The target is a thioredoxin domain-containing protein from leotiomyceta, possibly a single domain of it: MPLKQATLPSDELAKSLVEQAASTQEPQYLVVYASLVRGKSWCPDCQDAEPFVNKKFAGKDAQLIYAGSVSEWRNPSNQWRQEPFNVTNLPTIIKVTSNGKWHKLVESDVYNQKKLDAFVN

The starting binder is a 118-residue nanobody: EVQLVESGGGLVQPGRSLTLSCAASGFLSDKTLVGWYRQAPGKQRELVAAIVFFLEDYADSVKGRFTISRDNAKNSIYLQMNSLRPEDTALYYCARIDGSNVRGPDVWGQGTQVTVSS

Structure prediction before any mutation:
């Protein structure tokens, strides 16, 4: 199943991730990429991560966020850089566990197969 | 290691054009995000334009007036500034940006002054 782009506003998405992790007792995953410009990512690490992420989440639920163009991402007020997401690097995979804790796998670690496998159950 | 040296600044009248150049010493691949920042007196540095591969992005205040370009053969980046306004007056910096990291640029040039004034 391909990654589904999240449609909720950021504050509602954060609440939904926490609630779903608790109610299902399964981790909830959010993949954060740079936005596409004319169909292509401006983030080379995001490009390198895509095949690893797509394979890993085949048959698993995960949501996708595009965090912005270069200028939107560089803006300190970018919503994905704010609490509770606190994204500081692209790509990032966020894992929200059933106890409400937030964990991250970032940048080149996302396309390190051993680290990705350890991070995503 | 990479060093960046800007040139092309100067005093110009409103409505005129300037081209800024940034020469890199050291390797810059297409995967490297590079850009132009500016700092007006009393203000923080702001991103003006950026390019990675050949994908360009601009601050809203300069869209349609400024164009960033890259010449890999000359290992250089350019900023074409058209229809200059007094508010474009600033010290302009070329930068290598650790693209997806919020910390921002990891290499800066020394800057070139652009003054737009009657």
């Amino acid at each position: 199943m391909p990654l589904k782009q999240a449609t909720l506003p950021s504050d509602e998405l954060a609440k939904s991730l926490v609630e779903q992790a608790a109610s299902t007792q399964e981790p909830q995953y959010l993949v954060v990429y740079a936005s596409l410009v004319r169909g292509k990512s401006w983030c080379p690490d995001c490009q390198d991560a895509e095949p690893f992420v797509n394979k890993k989440f085949a048959g698993k639920d995960a949501q996708l966020i595009y965090a912005g163009s270069v200028s939107e991402w560089r803006n300190p007020s970018n919503q994905w850089r704010q609490e509770p997401f606190n994204v500081t690097n692209l790509p990032t995979i966020i894992k929200v566990t059933s106890n409400g804790k937030w964990h991250k796998l970032v940048e080149s670690d996302v396309y390190n197969q051993k680290k990705l496998d350890a991070f995503v159950n | 290691e990479v060093q960046l040296v800007e040139s092309g600044g100067g005093l110009v009248q409103p409505g005129r054009s300037l081209t800024l150049s940034c020469a890199a010493s050291g390797f810059l691949s297409d995967k490297t995000l590079v850009g132009w920042y500016r700092q007006a007196p009393g203000k923080q540095r702001e991103l003006v334009a950026a390019i990675v591969f050949f994908l360009e992005d601009y601050a809203d205040s300069v869209k349609g007036r400024f164009t960033i370009s890259r010449d890999n053969a000359k290992n250089s980046i350019y900023l074409q500034m058209n229809s200059l306004r007094p508010e474009d007056t600033a010290l302009y910096y070329c930068a290598r940006i650790d693209g997806s990291n919020v910390r921002g640029p990891d290499v800066w040039g020394q800057g070139t002054q652009v003054t737009v004034s009657s």

Numbering is sequential along each chain and follows no antibody scheme. Every structure and every effect on binding described here comes from computation, not experiment.

The site spans target loops and helices. The binder's CDR2 lies against target Val37, Lys40, Trp42, Pro44, Gln47 and the Ser69 to Ser71 segment, while CDR1 touches Pro44 and Val70. CDR3 meets a patch formed by target Trp73, Arg74, Arg81, Thr88 and Leu90. Each step mutates the current lead, initially the starting binder.

For the V102Q variant of step 1, binding is predicted to be worse. Binder Val102, in CDR3, rests against target Trp73, Arg81 and Thr88, and its backbone hydrogen-bonds to Arg74 and Thr88. The glutamine variant cannot be placed reliably, so a poor fit for the longer, polar side chain is only an inference. Valine is retained.

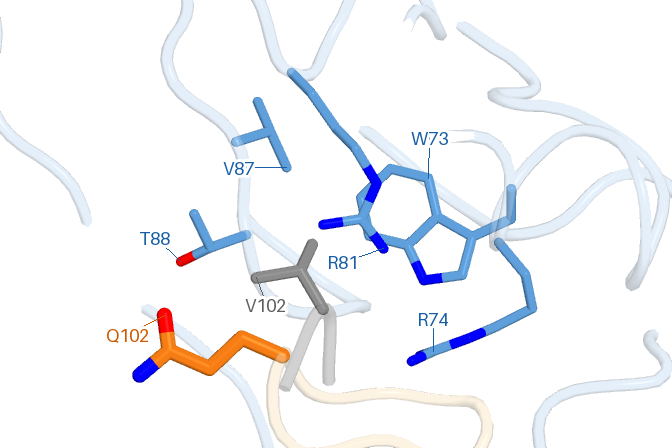
V102Q near target Trp73, Arg81 and Thr88, with the old side chain gray, the new one orange and target residues blue. Only one of the repeated predictions is pictured each time, with dashes for its possible hydrogen bonds; a bond that most other predictions lack is treated as absent in the text.

In step 2, F54D is expected to raise affinity for the target. Phe54 in CDR2 only grazes target Arg38, whereas Asp54 hydrogen-bonds to it through the backbone and forms a salt bridge with Lys40. An acid plausibly suits this basic loop better than a little-used aromatic ring. Although binder Leu47 loses contact with target Arg74, the variant becomes the current lead.

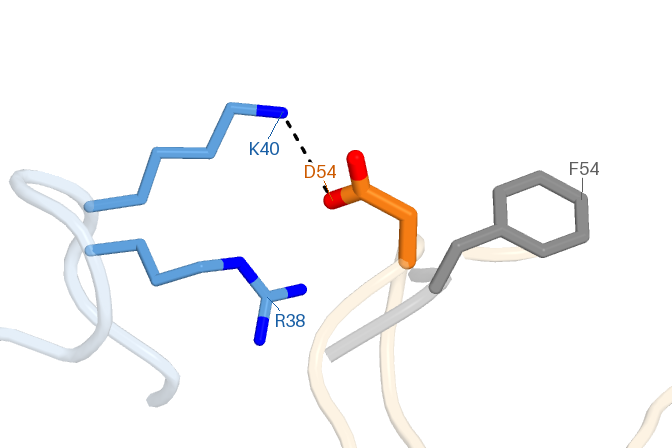
F54D beside target Arg38 and Lys40.

Step 3, D57Y with Y58N, renders the modelled binder far less sticky. In CDR2, Asp57 hydrogen-bonds to target Ser69, Ser71 and the backbone of Val70 and Ser71, while Tyr58 merely brushes Ser71. The variant's structure is uncertain, but loss of the aspartate's network is a likely cause. Neither mutation is kept.

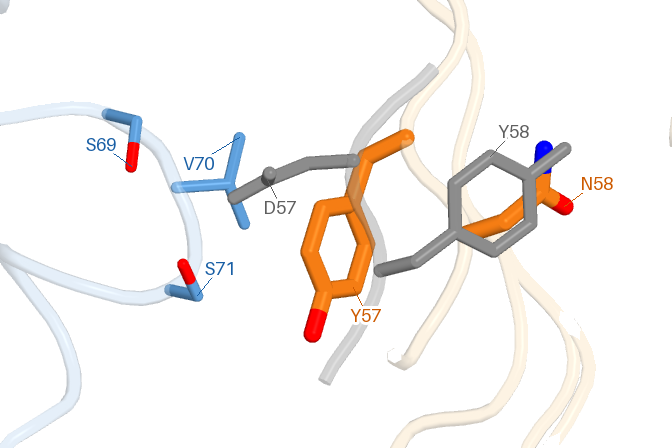
D57Y and Y58N near target Ser69, Val70 and Ser71.

It would seem that K31R with V102I, step 4, leaves predicted affinity higher. Arg31 in CDR1 keeps the lysine's contact with target Pro44 and adds a salt bridge to Asp48. Ile102 preserves the valine's contacts with a larger nonpolar side chain, and binder Ala50 settles against target Val70. Either mutation could be responsible, and both pass into the current lead.

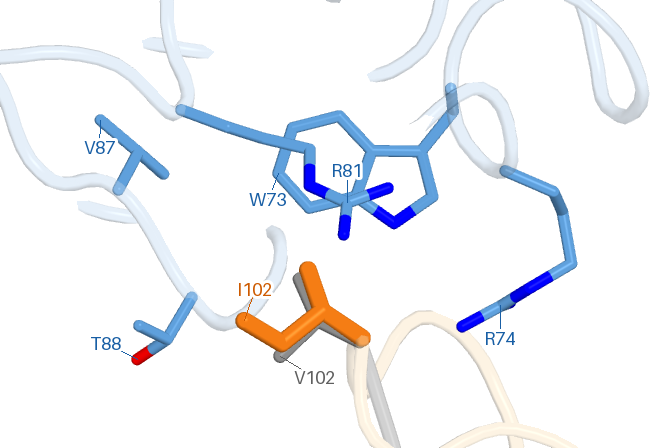
V102I against target Trp73, Arg81 and Thr88.

Benchmarked against the current lead, the I102D and R103Q variant of step 5 ranks lower for predicted binding. Asp102 holds on to target Thr88 but gives up the isoleucine's contacts with Trp73, Arg74 and Arg81. Binder position 103 only skims Arg74 with either residue, so lost nonpolar packing at 102 is the likelier cause. The pair is dropped.

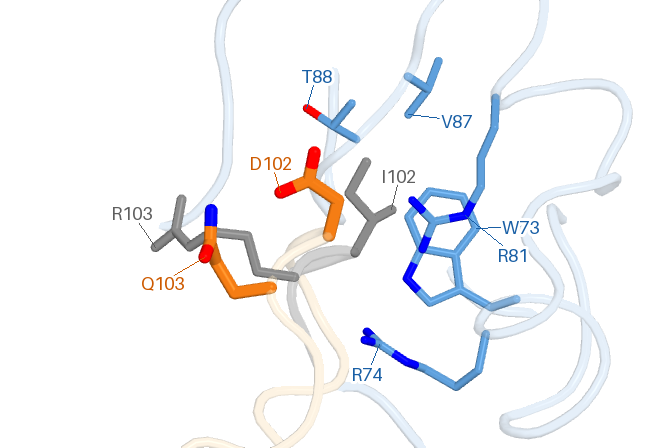
I102D and R103Q near target Trp73, Arg74, Arg81 and Thr88.

For A50K, step 6, the computed interface is far weaker. The small Ala50 of CDR2 sits against target Val70. No dependable arrangement emerges for lysine, which may be too long and too charged for this space, and alanine stays.

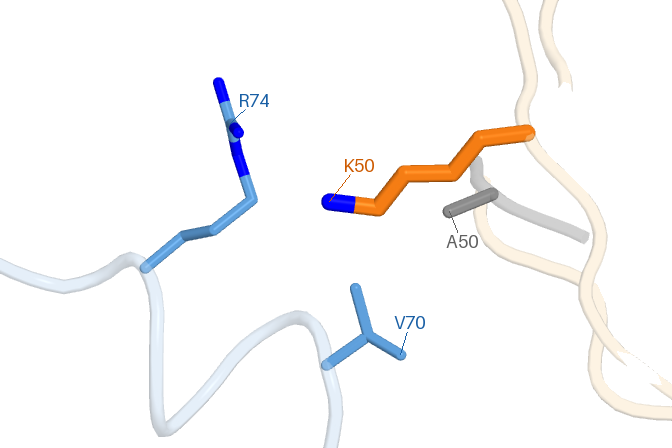
A50K beside target Val70 and Arg74.

In step 7, D98P is expected to leave affinity about intact. In this background, neither residue at this CDR3 position makes a lasting contact with the target. Framework Leu47 loses its contact with target Ser71 at little apparent cost. The current lead is unchanged.

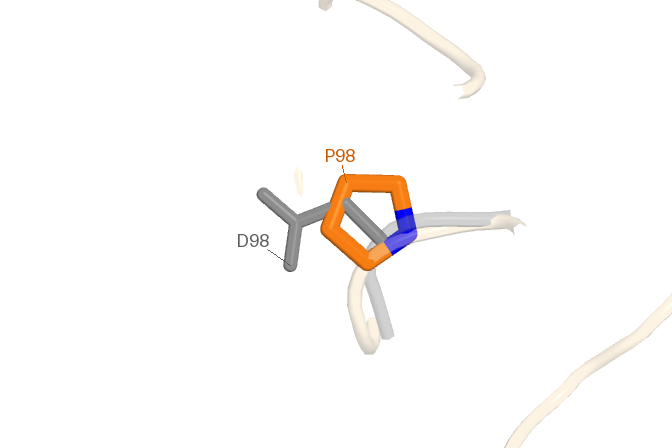
D98P, with no target residue close enough to be drawn.

Step 8, D57Y alone, makes the modelled binder much less sticky. Tyr57 leans on target Ser71 but makes none of the aspartate's hydrogen bonds. Binder Leu33 and Ala50 also part from target Val70, and Leu47 from Ser71, suggesting that the ring disturbs its neighbours. The mutation is thus harmful even without Y58N and is discarded.

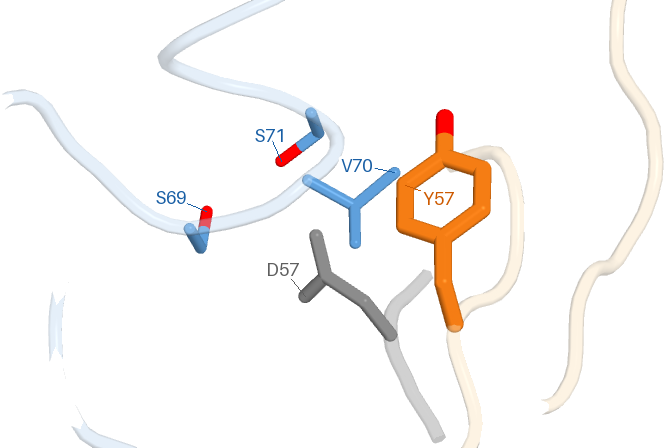
D57Y against target Ser69, Val70 and Ser71.

Step 9 combines D98P with D106Y and appears to leave predicted affinity far higher. Neither CDR3 aspartate engages the target steadily, but Pro98 now lies against target Arg74 and Tyr106 hydrogen-bonds to it. Binder Gly99 gains a backbone bond to that arginine as Ile102 loses one. Since D98P alone is about neutral, the gain probably needs Tyr106, by itself or in concert with proline. Both join the current lead.

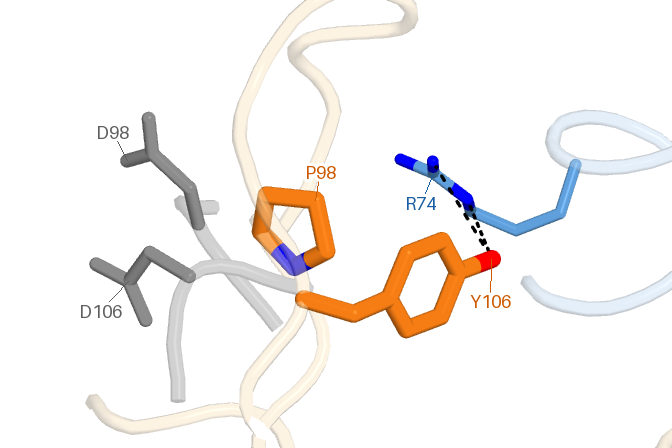
D98P and D106Y around target Arg74.

Against this new lead, the reversions P98D and I102V in step 10 rank far lower for computed binding. Val102 keeps the isoleucine's contacts, but Asp98 leaves target Arg74, and binder Gly99 and Tyr106 lose their hydrogen bonds to it. A new bond from binder Tyr37 to Arg74 does not compensate. Proline may therefore organize the loop, although the smaller valine could share the blame. Neither reversion is adopted.

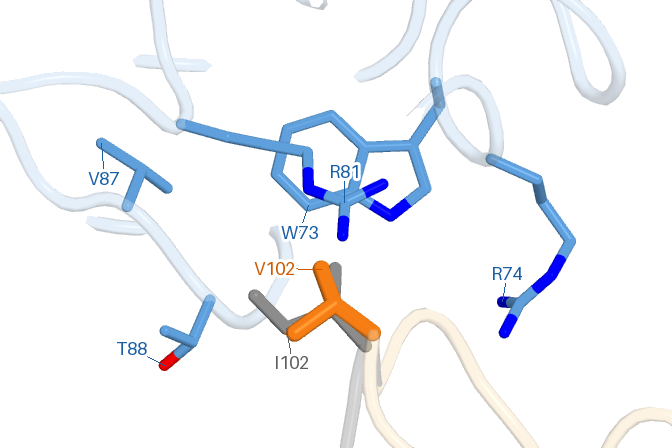
I102V near target Trp73, Arg81 and Thr88.

For P98D with G99Q, step 11, binding is predicted to be far worse. Asp98 trades the proline's packing against target Arg74 for a backbone hydrogen bond. Gln99 gives up the glycine's bond to Arg74, instead touching target Trp42, Cys43 and Pro44 and bonding to Asp45. Binder Ser100 loses its bond to target Trp73. The new contacts may come at the expense of loop shape, and the lead stands.

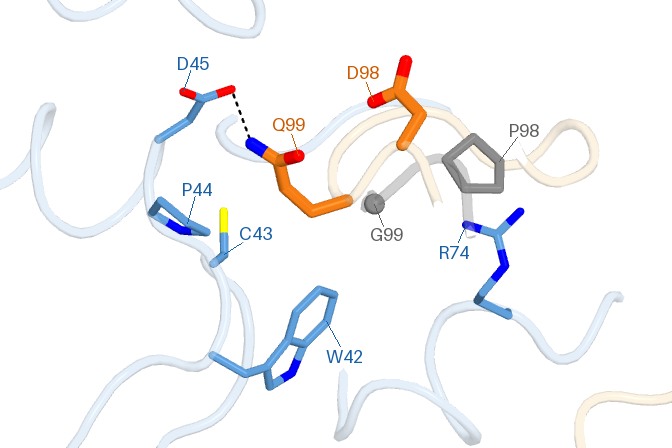
P98D and G99Q with target Trp42, Cys43, Pro44, Asp45 and Arg74.

In step 12, D54E with D57S is expected to lower affinity. Asp54, which by now holds only its backbone bond to target Arg38, gives way to a glutamate that pairs with Lys40. Ser57 scarcely reaches target Val70 and lacks the aspartate's bonds to Ser71. Binder Phe53 and Leu55 also lose contact with target Lys40 and Trp42, respectively. The two mutations' effects cannot be separated, and neither is kept.

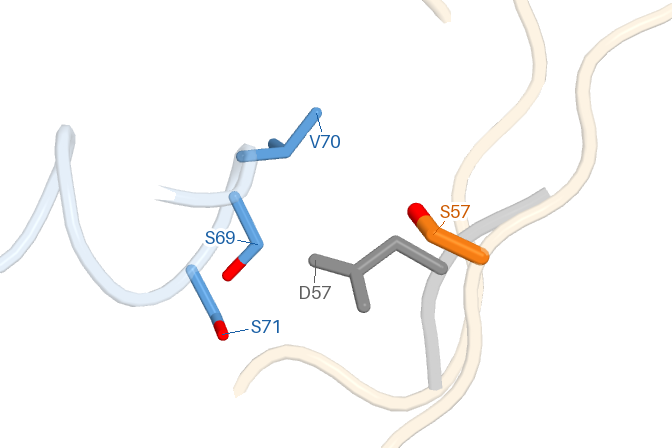
D57S beside target Ser69, Val70 and Ser71.

Step 13, N101Q with Y106E, renders the binder less sticky in the prediction. Gln101 in CDR3 keeps the asparagine's backbone bond to target Arg74 and adds a hydrogen bond and packing with Glu107. Glu106, despite its complementary charge, does not replace the tyrosine's bond to Arg74, and binder Pro98 and Gly99 also disengage from that residue. These losses probably outweigh the gains, and the variant is set aside.

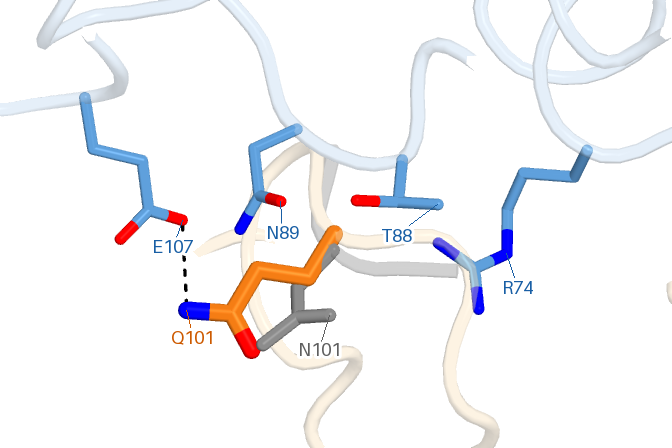
N101Q near target Arg74, Thr88, Asn89 and Glu107.

It would seem that F53L with Y106E, step 14, leaves modelled affinity far lower. The Phe53 ring in CDR2 spans target Lys40, Pro44 and Gln47, whereas leucine reaches only Pro44. Binder Asp54 and Leu55 lose their holds on target Arg38 and Val37, and Glu106 again misses Arg74. Both loops probably contribute, and the lead is unchanged.

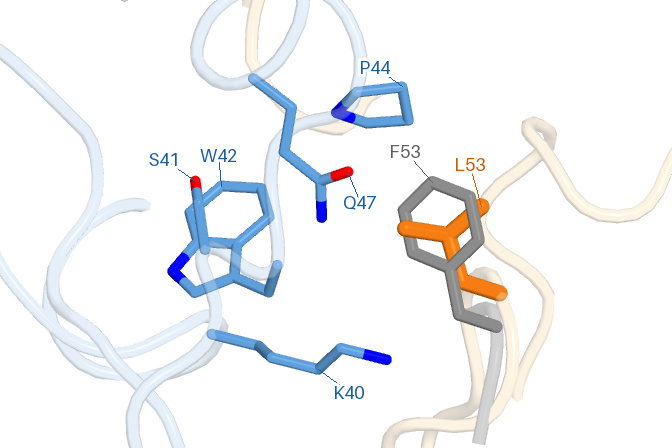
F53L among target Lys40, Trp42, Pro44 and Gln47.

Compared with the current lead, I102E in step 15 ranks far lower for predicted binding. Glu102 keeps none of the isoleucine's contacts with target Trp73, Arg81 and Thr88, and binder Asn101 loses its backbone bond to Arg74. A new salt bridge from binder Arg103 to target Glu107 does not rescue it. This patch apparently prefers nonpolar packing to an acid despite its arginines, so isoleucine stays.

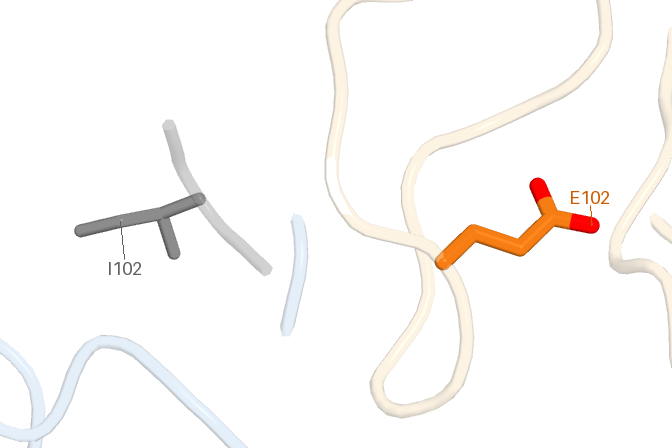
I102E, with the old binder laid onto the new pose and no target residue close enough to be drawn.

For L55K with S100V, step 16, the computed interface is weaker. Leu55 in CDR2 contacts target Val37, Lys40 and Trp42; lysine adds a bond to the Val37 backbone but loses Lys40 and brings positive charge near Arg38. In CDR3, Val100 gains target Cys43 but loses the serine's packing with Trp73 and its bond to the Leu90 backbone. Repulsion or the missing hydroxyl could explain the result, and both mutations are dropped.

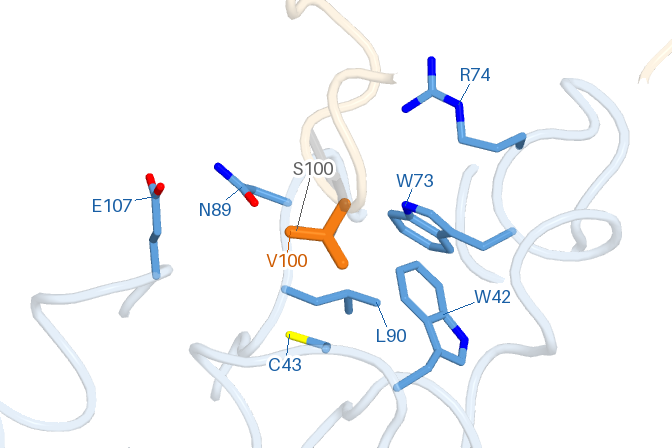
S100V among target Trp42, Cys43, Trp73 and Leu90.

In step 17, F53Y with N101S is expected to reduce affinity. Tyr53 touches the same target residues as phenylalanine, and Ser101 keeps the backbone bond to target Arg74 while adding a hydrogen bond to Asn89. The contacts do not explain the decline, and the pair is not adopted.

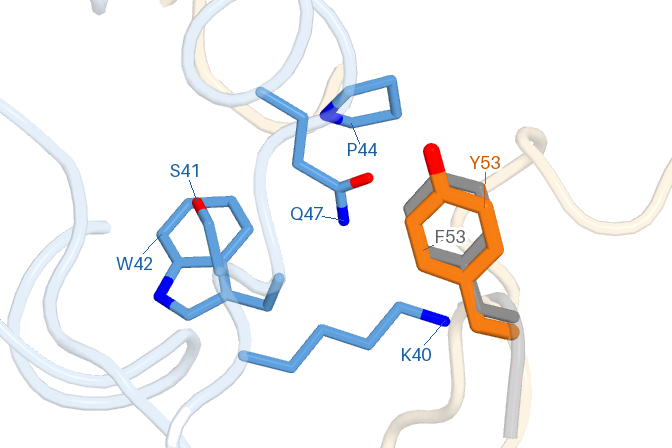
F53Y near target Lys40, Pro44 and Gln47.

The best design overall is that of step 9, carrying K31R, F54D, D98P, V102I and D106Y. Its interface is modelled with confidence, and it is predicted to bind far better than the start. Its sequence is: EVQLVESGGGLVQPGRSLTLSCAASGFLSDRTLVGWYRQAPGKQRELVAAIVFDLEDYADSVKGRFTISRDNAKNSIYLQMNSLRPEDTALYYCARIPGSNIRGPYVWGQGTQVTVSS

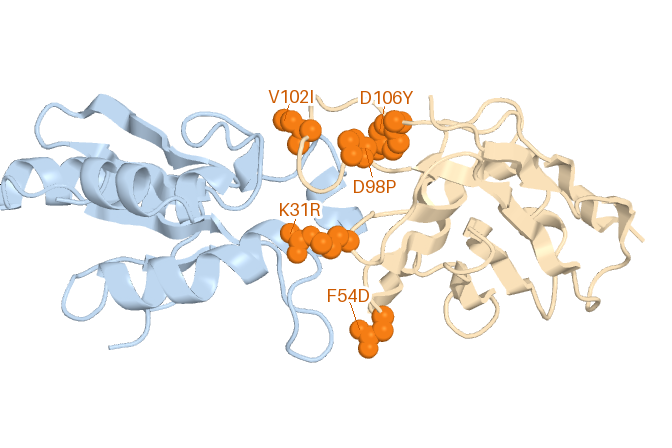
The final complex, with the target pale blue, the binder pale orange and side chains that differ from the start as orange spheres.

The predictions favor a binder whose CDR3 surrounds target Arg74, with packing from Ile97 and Pro98, backbone bonds from Gly99 and Asn101, and a hydrogen bond from Tyr106. Pro98 and Tyr106 are best kept together. Binder position 102 suits a branched nonpolar side chain against target Trp73, Arg81 and Thr88, and Ser100 offers a small hydroxyl to the Leu90 backbone.

Elsewhere in the binder, they favor Asp57 for hydrogen bonds at target Ser71, a small residue at 50, Phe53 and Leu55 for packing, and aspartate at 54 beside the basic target loop. Arg31 pairs with target Asp48, though its separate value is untested. The predictions argue most directly against lysine at 50, tyrosine at 57, and polar or acidic residues at 102. On the weaker evidence of paired mutations, they also disfavor lysine at 55, glutamate at 106, and new CDR3 contacts gained by loosening the hold on target Arg74.